# An Arginine-Rich Face: An Antibody Fv on a Ketosteroid Isomerase-Like Protein

The target was a ketosteroid isomerase-like protein from Actinomycetes; the sequence may be one domain of it.

Target sequence: MTTSHDDPTQVVKALVAAFNGDDLAAIEGLYEPDSVLIPRAGMEPVSGPDRMAGFARLRELGLPMKAEVRHSYIVDGIALLVVDWSIQGTAPDGREMNLSGTGTDVFRRGADGTWRYLIDNPDGGA

The binder was an antibody Fv, with a heavy chain (HC) and a light chain (LC), each numbered sequentially from its first residue.

Starting design: VH: EVQLVESGGGLVQPGGSLRLSCAASGFTLRYFDIHWVRQAPGKGLEWVASIDPYNGKTSYADSVKGRFTISADTSKNTAYLQMNSLRAEDTAVYYCARAILYKIDYWGQGTLVTVSS VL: DIQMTQSPSSLSASVGDRVTITCRASQSIGNYLAWYQQKPGKAPKLLIYSASNLQSGVPSRFSGSRSGTDFTLTISSLQPEDFATYYCQQDYGLPFTFGQGTKVEIK

Here is the predicted structure of the unmutated complex.
């Protein structure tokens, strides 16, 4: 059994759990301080507060996130994960929503052995 | 139920002004992008302007830049398109549309703007 | 600006026919492409998003596919309610741009 800090796949699971648990502070802790998120392929990266505002907007949909790691490639302290994700279901107003994508996410292992997002690229497979 | 209702269209002389409204219901405007898209009679669709009410960022098509201003009043759950210095080529049905992550999922019914002498 | 070249501009078909409409982007846009249906006097209705994903409530006879910068909307068996004008749209970036439309008419 591995903890979320020993395996970058567990960081993805922790993100999903924190998002579904409405714990945005926990989400922030999964990212390196110098990390970036690429909101759409080819767009300028965002960081810090803009990343967290993005999660807050998605949370307002009131729908659960799912993610499945398709591939995991680890070389030393760098990992590249291919992740299929979705935010889908029936919203409280009866509307059906289906947002989905394939991410190509990069993680870095810190000196403490903890993996965190370095480049969060949710539409990297577009 | 998600609805977008446009109003404020009509007949106006060249050089005149109109203000279009897009009243949103069934969702909170602040959390969605709003776009205006127009369709001239017998023609295709042309994007006009957008606003992100969360941070106030706006964008405009080159054909309207400097003449049109998009805005949002989140307290009224309504977006607006102020159209100044109107020209004959601005004659169109104007739709407002809701988007998240750039994906447009709902359109209003449209309001007709006719610019004619 | 990204140009969307849609073809054909019109076609005639019978109920039950397989219909294919194509759209080409002037540059790579990934899967950031939507297909809309528009009936006379009505607003456009989203059919396909992200090149191949069927919007909720849209019949499964509609499908979308991508090969590079070429995108295809397919109606596997045309129904009477499918006679309309169809538009592709890139949502890769602003300004959003649309194909010129394909009018599907009764033969």
């Amino acid at each position: 059994m591995t903890t979320s800090h020993d395996d970058p796949t567990q960081v993805v699971k922790a993100l999903v759990a924190a998002f579904n648990g409405d714990d945005l502070a926990a989400i922030e802790g999964l990212y390196e301080p110098d990390s970036v998120l690429i909101p759409r392929a080819g767009m300028e990266p965002v960081s810090g507060p803009d990343r967290m505002a993005g999660f807050a907007r998605l949370r307002e949909l009131g729908l659960p996130m799912k993610a499945e790691v398709r591939h995991s490639y680890i070389v030393d302290g760098i990992a590249l994960l291919v992740v299929d994700w979705s935010i889908q279901g029936t919203a409280p107003d009866g509307r059906e929503m289906n947002l989905s994508g394939t991410g190509t996410d990069v993680f870095r292992r810190g000196a403490d052995g903890t993996w965190r997002y370095l480049i969060d690229n949710p539409d990297g497979g577009a | 139920e998600v609805q977008l209702v446009e109003s404020g269209g009509g007949l106006v002389q060249p050089g005149g002004s109109l203000r279009l409204s897009c009243a949103a219901s069934g969702f909170t405007l602040r959390y969605f992008d709003i776009h205006w898209v127009r369709q001239a009679p017998g023609k295709g669709l042309e994007w006009v302007a957008s606003i992100d009410p969360y941070n106030g960022k706006t964008s405009y098509a080159d054909s309207v830049k400097g003449r049109f201003t998009i805005s949002a009043d989140t307290s009224k759950n309504t977006a607006y398109l102020q159209m100044n210095s109107l020209r004959a080529e601005d004659t169109a049905v104007y739709y407002c549309a809701r988007a998240i992550l750039y994906k447009i999922d709902y359109w209003g019914q449209g309001t007709l703007v006719t610019v004619s002498s | 600006d990204i140009q969307m070249t849609q073809s054909p501009s019109s076609l005639s078909a019978s109920v039950g026919d397989r219909v294919t409409i194509t759209c080409r982007a002037s540059q790579s846009i990934g899967n950031y492409l939507a297909w809309y249906q528009q009936k006379p006097g009505k607003a456009p209705k989203l059919l396909i998003y992200s090149a191949s994903n069927l919007q909720s409530g849209v019949p499964s006879r509609f499908s979308g596919s991508r090969s590079g910068t070429d995108f295809t909307l397919t109606i596997s068996s045309l129904q009477p309610e499918d006679f309309a004008t169809y538009y592709c749209q890139q949502d890769y970036g602003l300004p959003f741009t649309f194909g010129q439309g394909t009018k599907v008419e009764i033969k």

In the starting model, the heavy chain covered the target's helices. HC Asp52 formed a salt bridge with target Arg57, HC Tyr54 packed on Ala53 and Arg57, and HC Tyr31 and HC Phe32 rested on Glu60 and Leu61. In CDR-H3, HC Ile100 and HC Leu101 met Leu61 and Leu58, while HC Arg98 lay near target Arg95, a residue of like charge. The light chain held the loop around target Arg40. LC Asp91 paired with that arginine, and LC Tyr32 packed on Arg40, Ala41, Asp123 and Ala126 while hydrogen-bonding to Asp123 and the backbone of Ala41. LC Tyr49 and LC Ser56 reached Asn98 and Glu96.

All structures and all directions of change in binding were computed, not confirmed by measurement, and whether any of these designs really binds is unknown.

## Trial 1: LC Tyr49 to Trp, LC Ser56 to Gly, LC Asp91 to Ala

Tryptophan replaced LC Tyr49 in the framework, glycine replaced LC Ser56 in CDR-L2, and alanine replaced LC Asp91 in CDR-L3. With these mutations, the binder's engagement with the target was predicted to be impaired, so the starting design remained the current lead. The old residues had hydrogen-bonded to Asn98, hydrogen-bonded to Glu96, and formed a salt bridge with Arg40. The new model was too uncertain to read contacts from. Loss of the charge opposite Arg40 may have contributed, but the three changes cannot be separated.

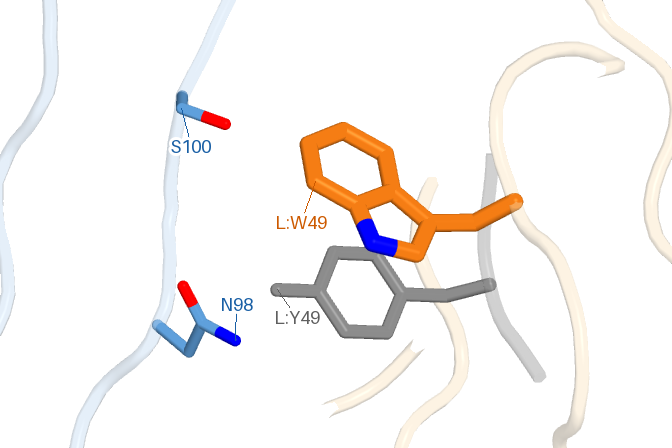
Tryptophan (orange) in place of LC Tyr49 (gray), with target residues Asn98 and Ser100 in blue. In every panel, a dashed line is a polar contact in that particular model; the text follows the consensus of the predictions, so the two can differ.

## Trial 2: LC Gly30 to Tyr

Tyrosine replaced LC Gly30 in CDR-L1. Versus the current lead, this binder was predicted to bind far better, and it became the new lead. Glycine had made only marginal contact with target Ala126, whereas LC Tyr30 packed on Ala41 and Gly42. Nearby, LC Asn31 now packed on Ala126, and LC Tyr92 hydrogen-bonded to Arg40 through its backbone and to the backbone of Ala41 through its side chain. As the only mutation, tyrosine earns the credit, probably because its broad ring covered a loop that glycine left bare.

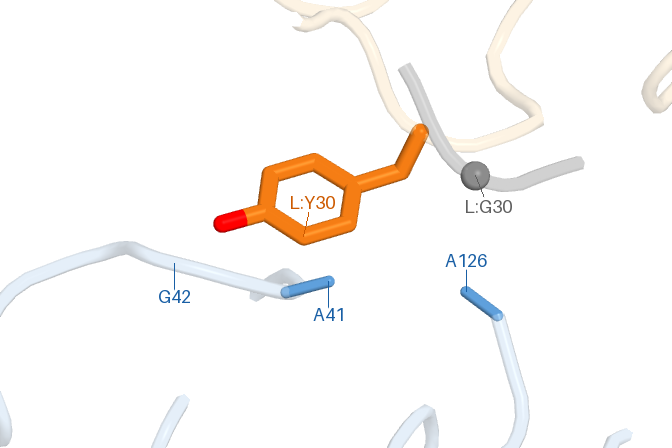
Tyrosine in place of LC Gly30, with target residues Ala41, Gly42 and Ala126.

## Trial 3: HC Arg30 to Leu, HC Asp33 to Gly, LC Tyr32 to Phe

Leucine replaced HC Arg30 and glycine replaced HC Asp33, both in CDR-H1, while phenylalanine replaced LC Tyr32 in CDR-L1. Together, the mutations were predicted to weaken binding to the target by a wide margin, and the lead was unchanged. HC Arg30 had held no steady contact, but HC Asp33 had formed a salt bridge with Arg57, and the hydroxyl of LC Tyr32 had supported polar contacts with Ala41 and Asp123. Phenylalanine and glycine cannot replace those interactions, a likely part of the loss, though the new pose was not reliable enough to show it.

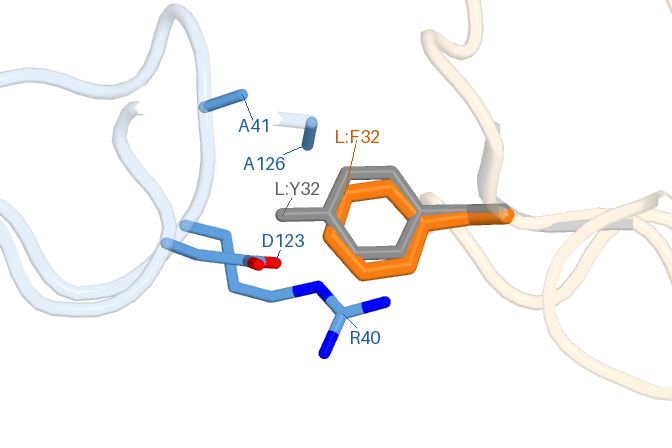
Phenylalanine in place of LC Tyr32, laid onto the earlier design's pose, with target residues Arg40, Ala41, Asp123 and Ala126.

## Trial 4: HC Asp52 to Asn, HC Arg98 to Gln, LC Tyr92 to Ser

Asparagine replaced HC Asp52 in CDR-H2, glutamine replaced HC Arg98 in CDR-H3, and serine replaced LC Tyr92 in CDR-L3. The binder with all three was expected to bind the target more avidly than the current lead, and it took over that role. At Arg57, a hydrogen bond from HC Asn52 replaced a salt bridge. At Arg95, HC Gln98 formed a hydrogen bond where HC Arg98 had brought a like charge. LC Ser92 kept only a slight touch on Arg40, giving up tyrosine's contacts with Ala41 and Met43. Relief of the arginine–arginine repulsion is a plausible source of the gain, but no single mutation was isolated.

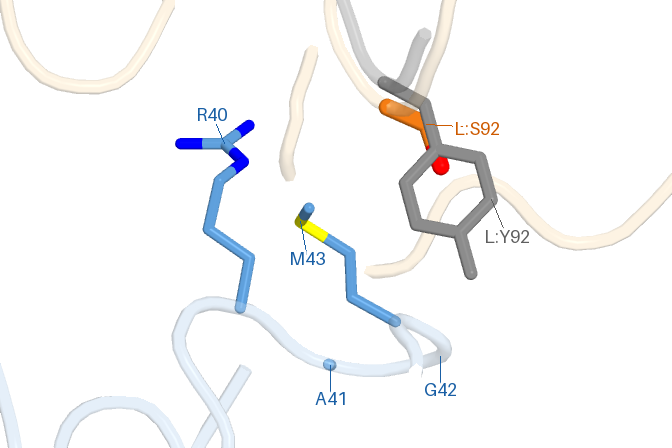
Serine in place of LC Tyr92, with target residues Arg40, Ala41, Gly42 and Met43.

## Trial 5: HC Asp33 to Ser, HC Asp105 to Asn

Serine replaced HC Asp33 in CDR-H1, and asparagine replaced HC Asp105 in CDR-H3. Against the target, this variant was predicted to perform far worse than the current lead, which was retained. The two aspartates had formed salt bridges with target Arg57 and Arg95 respectively. Both replacements are neutral, so losing two negative charges opposite arginines probably hurt. The modelled pose was too uncertain to divide the cost between them.

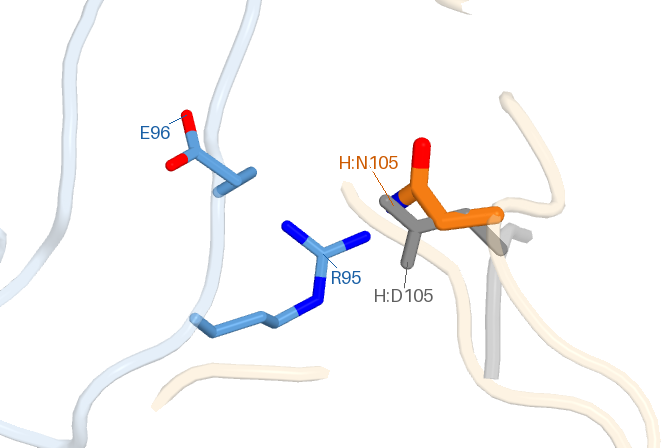
Asparagine in place of HC Asp105, with target residues Arg95 and Glu96.

## Trial 6: HC Tyr31 to Arg, LC Tyr32 to His

Arginine replaced HC Tyr31 in CDR-H1, and histidine replaced LC Tyr32 in CDR-L1. If the binder took on this pair, its engagement with the target would likely be impaired; neither mutation was kept. HC Tyr31 had packed on and hydrogen-bonded to Glu60, with a backbone hydrogen bond to Arg57, but HC Arg31 only grazed both. LC His32 still packed on Arg40 and Ala41 and bonded to Asp123, but lost its link to the Ala41 backbone and its packing on Ala126. The reduced contact on both chains fits the prediction without showing which mattered more.

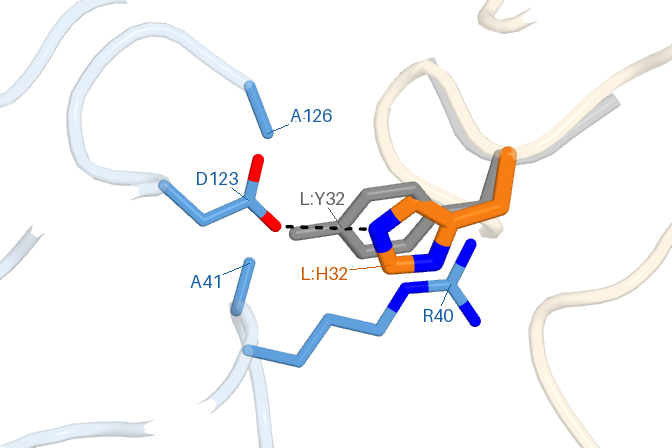
Histidine in place of LC Tyr32, with target residues Arg40, Ala41, Asp123 and Ala126.

## Trial 7: LC Tyr32 to Glu

Glutamate replaced LC Tyr32, this time alone. Versus the current lead, the variant was predicted to bind far worse, and tyrosine stayed. LC Glu32 gained a salt bridge with Arg40 and kept a hydrogen bond to the Ala41 backbone. However, it lost the packing on Ala41 and Ala126 and placed a negative charge near target Asp123. That repulsion, with the loss of the aromatic ring, probably outweighed the new salt bridge.

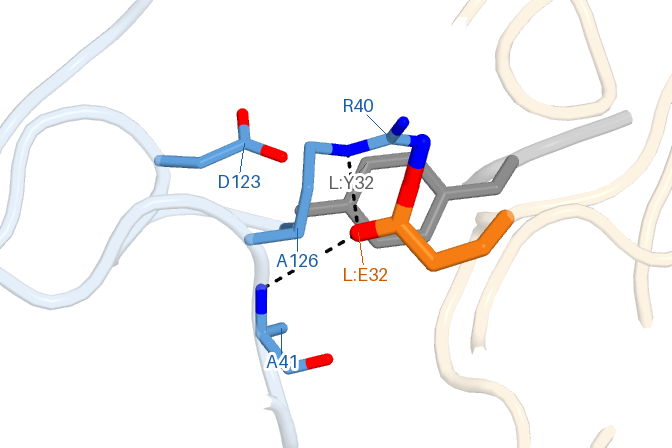
Glutamate in place of LC Tyr32, with target residues Arg40, Ala41, Asp123 and Ala126.

## Trial 8: HC Gly26 to Ser, LC Tyr49 to Phe

Serine replaced HC Gly26 in CDR-H1, and phenylalanine replaced LC Tyr49 in the framework. The pair was predicted to leave binding to the target about as it was, and the lead was not replaced. Residue 26 made only a faint contact with target Asp93 before and after. LC Tyr49 had hydrogen-bonded to Asn98; LC Phe49 packed on it instead. Packing may have compensated for the lost hydrogen bond.

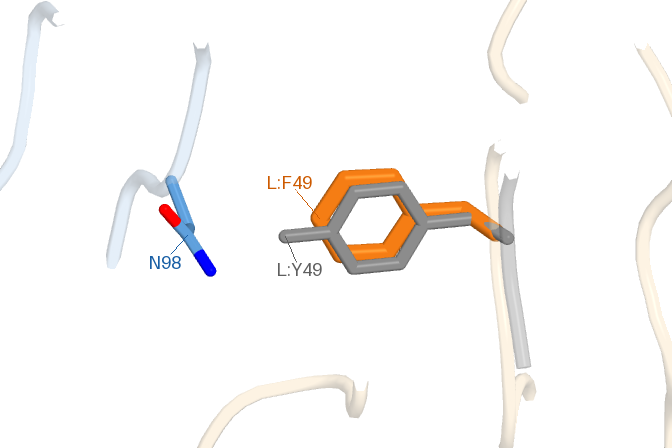
Phenylalanine in place of LC Tyr49, with target residue Asn98.

## Trial 9: HC Asn52 to Asp, HC Gln98 to Arg, LC Tyr30 to Gly

Aspartate replaced HC Asn52, arginine replaced HC Gln98, and glycine replaced LC Tyr30, restoring the starting residue at each position. The binder with these mutations was expected to bind the target far less avidly than the current lead, which stood. HC Asp52 regained its salt bridge with Arg57, but HC Arg98 had no steady partner, and LC Gly30 lost the packing on Ala41, Gly42 and Ala126. The missing tyrosine ring probably accounts for part of the drop, in keeping with trial 2.

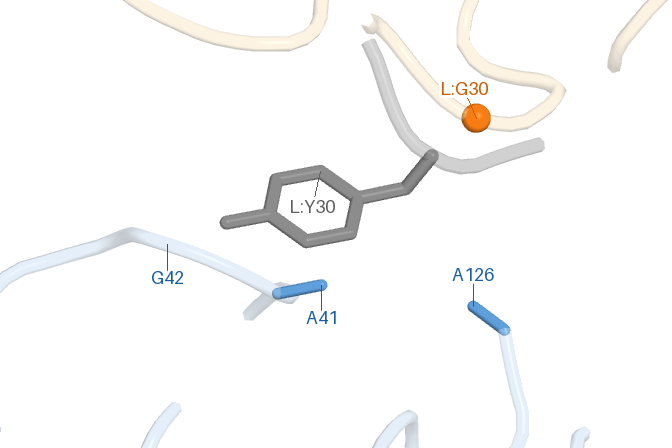
Glycine in place of LC Tyr30, with target residues Ala41, Gly42 and Ala126.

## Trial 10: HC Asp33 to Tyr, LC Tyr32 to Asp

Tyrosine replaced HC Asp33, and aspartate replaced LC Tyr32. Against the target, the double variant was predicted to perform far worse than the current lead, and both original residues stayed. The first mutation removed the negative partner of Arg57; the second put a negative charge where an aromatic ring had packed beside target Asp123. Both changes look unfavorable on charge grounds, but the new interface could not be modelled with confidence.

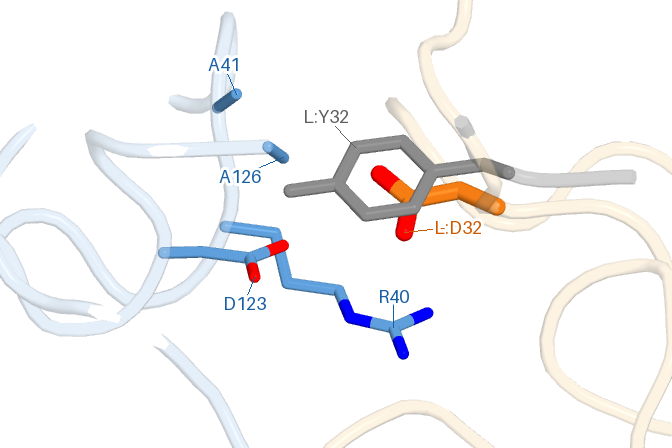
Aspartate in place of LC Tyr32, with target residues Arg40, Ala41, Asp123 and Ala126.

## Trial 11: HC Phe27 to Val, HC Tyr31 to Gly, LC Tyr49 to His

Valine replaced HC Phe27 and glycine replaced HC Tyr31, both in CDR-H1, while histidine replaced LC Tyr49. With the three in place, engagement with the target was predicted to be essentially preserved, and the lead did not change. HC Val27, like phenylalanine, touched the target only lightly. HC Gly31 gave up the firm contacts with Arg57 and Glu60, while LC His49 hydrogen-bonded to the backbone of Asn98. HC Leu101 also gained packing on Leu58, which may have offset part of the loss at position 31.

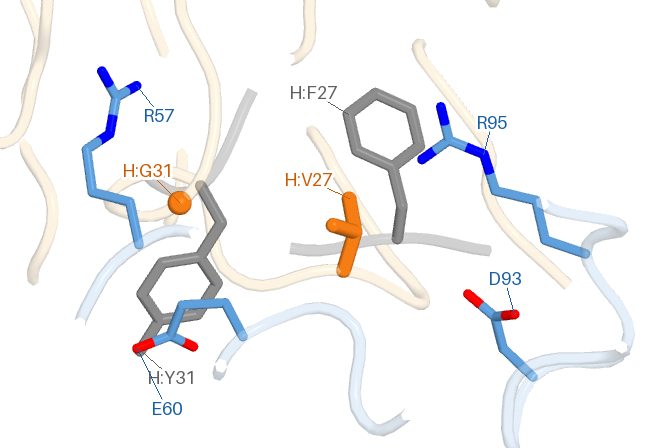
Glycine in place of HC Tyr31 and valine in place of HC Phe27, with target residues Arg57, Glu60, Asp93 and Arg95.

## Trial 12: HC Tyr31 to His, HC Asp33 to Gln

Histidine replaced HC Tyr31, and glutamine replaced HC Asp33. Versus the current lead, this binder was predicted to bind worse, and it was set aside. HC His31 preserved the packing and hydrogen bond at Glu60 but not the backbone bond to Arg57. HC Gln33 found no steady contact in place of aspartate's salt bridge, and HC Asn52 also lost its hydrogen bond to Arg57. Weaker engagement of that arginine is the likeliest reason.

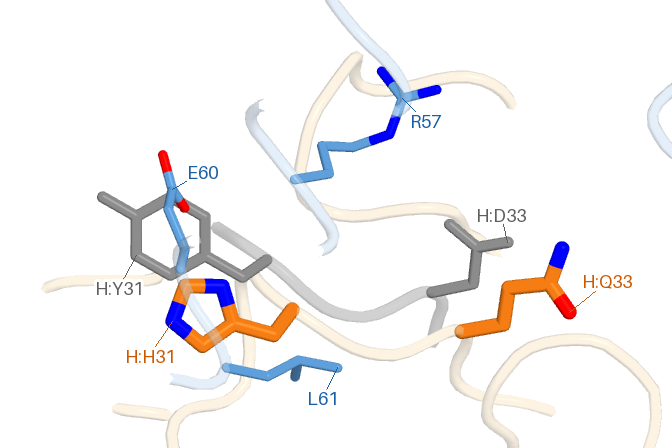
Histidine in place of HC Tyr31 and glutamine in place of HC Asp33, with target residues Arg57, Glu60 and Leu61.

## Trial 13: HC Phe32 to Tyr, HC Tyr106 to Glu

Tyrosine replaced HC Phe32 in CDR-H1, and glutamate replaced HC Tyr106 in CDR-H3. The pair was predicted to strengthen binding to the target, and this binder became the current lead. HC Tyr32 packed on Glu60 and Leu61, where phenylalanine had packed on Leu61 and Arg95. HC Glu106 only brushed Arg95, on which tyrosine had packed. Elsewhere, HC Tyr54 added Ala56 to its contacts, while some light-chain packing on Ala126 disappeared. A negative charge near Arg95 may have helped, but the contacts do not settle which mutation did the work.

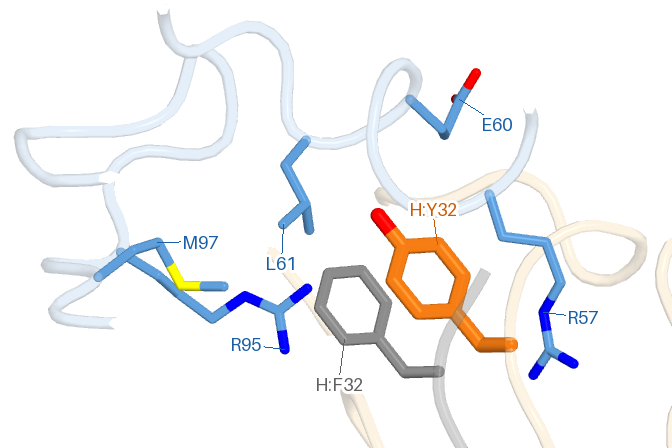
Tyrosine in place of HC Phe32, with target residues Arg57, Glu60, Leu61, Arg95 and Met97.

## Trial 14: HC Asp33 to Tyr, HC Asn55 to Lys, HC Asp105 to Trp

Tyrosine replaced HC Asp33, lysine replaced HC Asn55 in CDR-H2, and tryptophan replaced HC Asp105. The binder with these mutations was expected to bind the target far less avidly than the current lead, which was kept. HC Lys55 gained a salt bridge with target Asp50. Against that, the salt bridges from HC Asp33 to Arg57 and from HC Asp105 to Arg95 were gone, and neither replacement made steady contact. One new ion pair probably could not repay two lost ones.

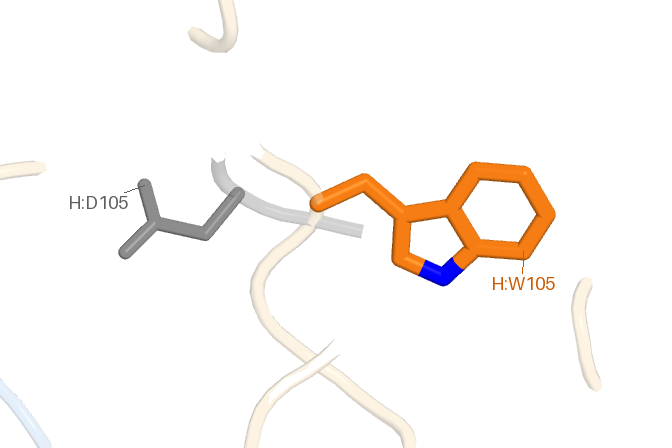
Tryptophan in place of HC Asp105, with the old binder laid onto the new pose and no target residue close enough to be drawn.

## Trial 15: HC Tyr31 to Gln, HC Asn52 to Trp

Glutamine replaced HC Tyr31, and tryptophan replaced HC Asn52. Against the target, the variant was predicted to perform far worse than the current lead, so neither mutation was adopted. HC Gln31 kept the backbone hydrogen bond to Arg57 and gained one to the Glu60 backbone, but lost tyrosine's packing. HC Trp52 packed on Arg57 without the former hydrogen bond. HC Arg30 even gained a salt bridge with Glu60, so the contacts alone do not explain so large a drop; tryptophan's bulk may have been poorly accommodated.

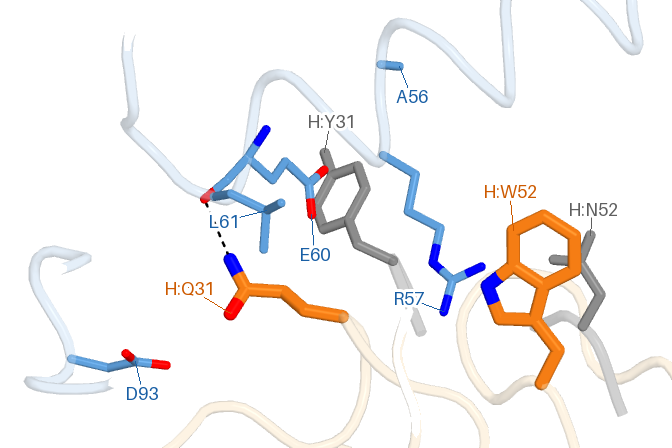
Glutamine in place of HC Tyr31 and tryptophan in place of HC Asn52, with target residues Ala56, Arg57, Glu60, Leu61 and Asp93.

## Trial 16: HC Tyr31 to Asn, HC Asn52 to Asp, HC Gln98 to Arg

Asparagine replaced HC Tyr31, aspartate replaced HC Asn52, and arginine replaced HC Gln98. With this set, the binder's engagement with the target was predicted to be severely impaired, and the lead held. HC Asn31 still packed on Glu60 but lost its contacts with Arg57. HC Asp52 formed a salt bridge with that arginine, while HC Arg98 again faced the like charge of Arg95. That repulsion probably contributed, though the set was not tested piece by piece.

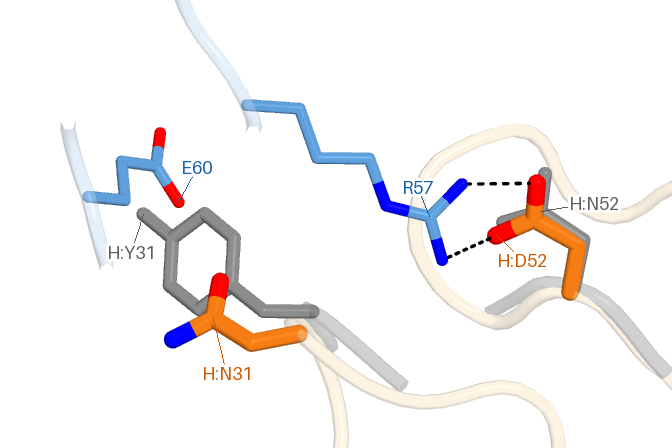
Asparagine in place of HC Tyr31 and aspartate in place of HC Asn52, with the old binder laid onto the new pose and target residues Arg57 and Glu60.

## Trial 17: HC Tyr31 to Arg, HC Tyr54 to Asn, HC Ile100 to Val

Arginine replaced HC Tyr31, asparagine replaced HC Tyr54 in CDR-H2, and valine replaced HC Ile100 in CDR-H3. Versus the current lead, the triple variant was predicted to bind far worse, and it was not carried forward. HC Arg31 barely met Arg57 and Glu60, and HC Asn54 lost all of tyrosine's packing on Ala53, Ala56 and Arg57. HC Val100 still packed on Met97. The loss of aromatic surface over the helix is the likeliest cause, with the share of each mutation unresolved.

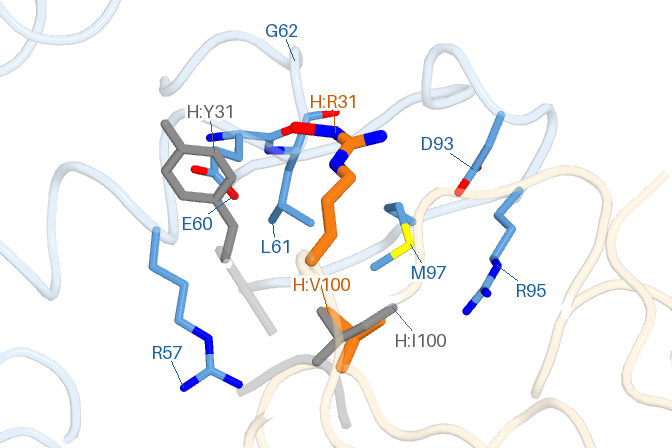
Arginine in place of HC Tyr31 and valine in place of HC Ile100, with target residues Arg57, Glu60, Leu61, Gly62, Asp93, Arg95 and Met97.

## The Final Design

The binder from trial 13 remained the overall best, predicted to bind far better than the starting design. It carried HC Tyr32, HC Asn52, HC Gln98, HC Glu106, LC Tyr30 and LC Ser92.

Final design: VH: EVQLVESGGGLVQPGGSLRLSCAASGFTLRYYDIHWVRQAPGKGLEWVASINPYNGKTSYADSVKGRFTISADTSKNTAYLQMNSLRAEDTAVYYCAQAILYKIDEWGQGTLVTVSS VL: DIQMTQSPSSLSASVGDRVTITCRASQSIYNYLAWYQQKPGKAPKLLIYSASNLQSGVPSRFSGSRSGTDFTLTISSLQPEDFATYYCQQDSGLPFTFGQGTKVEIK

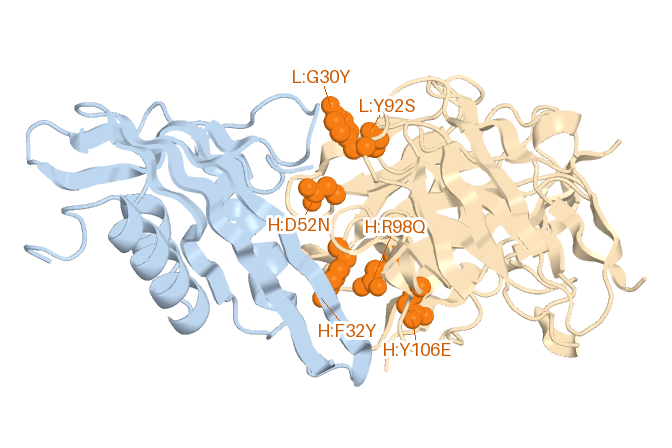
The whole final complex, with the target in pale blue, the binder in pale orange, and side chains that differ from the start shown as orange spheres.

## What This Target Wants from a Binder

The predictions favored a binder that answered three target arginines with suitable partners and covered the surfaces between them with aromatic rings. The clearest lessons came from the light chain, where two mutations were tried alone. Position 30 favored tyrosine over glycine, to cover Ala41 and Gly42. Position 32 favored tyrosine, which combined packing with polar contacts; glutamate was strongly disfavored, and aspartate, histidine and phenylalanine fared poorly only in combinations.

On the heavy chain, the predictions favored keeping aspartate at 33 for Arg57 and at 105 for Arg95. Every variant that lost either one was predicted to be worse, though always alongside other changes. Asparagine at 52 and glutamine at 98 arrived together in an improved design, and restoring aspartate and arginine there accompanied large losses twice. Avoiding positive charge at 98, near Arg95, is therefore sensible but not isolated. Tyrosine at 54 appeared valuable for packing on the helix, on the evidence of one combined trial. LC Asp91, the partner of Arg40, likewise deserves caution before any change.

Other positions looked more forgiving. LC residue 49 accepted phenylalanine or histidine in combinations predicted to be neutral, though a set containing tryptophan did worse. HC Tyr31 made good contacts, yet glycine there was tolerated in one combination, so its importance remains uncertain. The benefits of HC Tyr32 and HC Glu106 also remain joined, since they were only introduced together.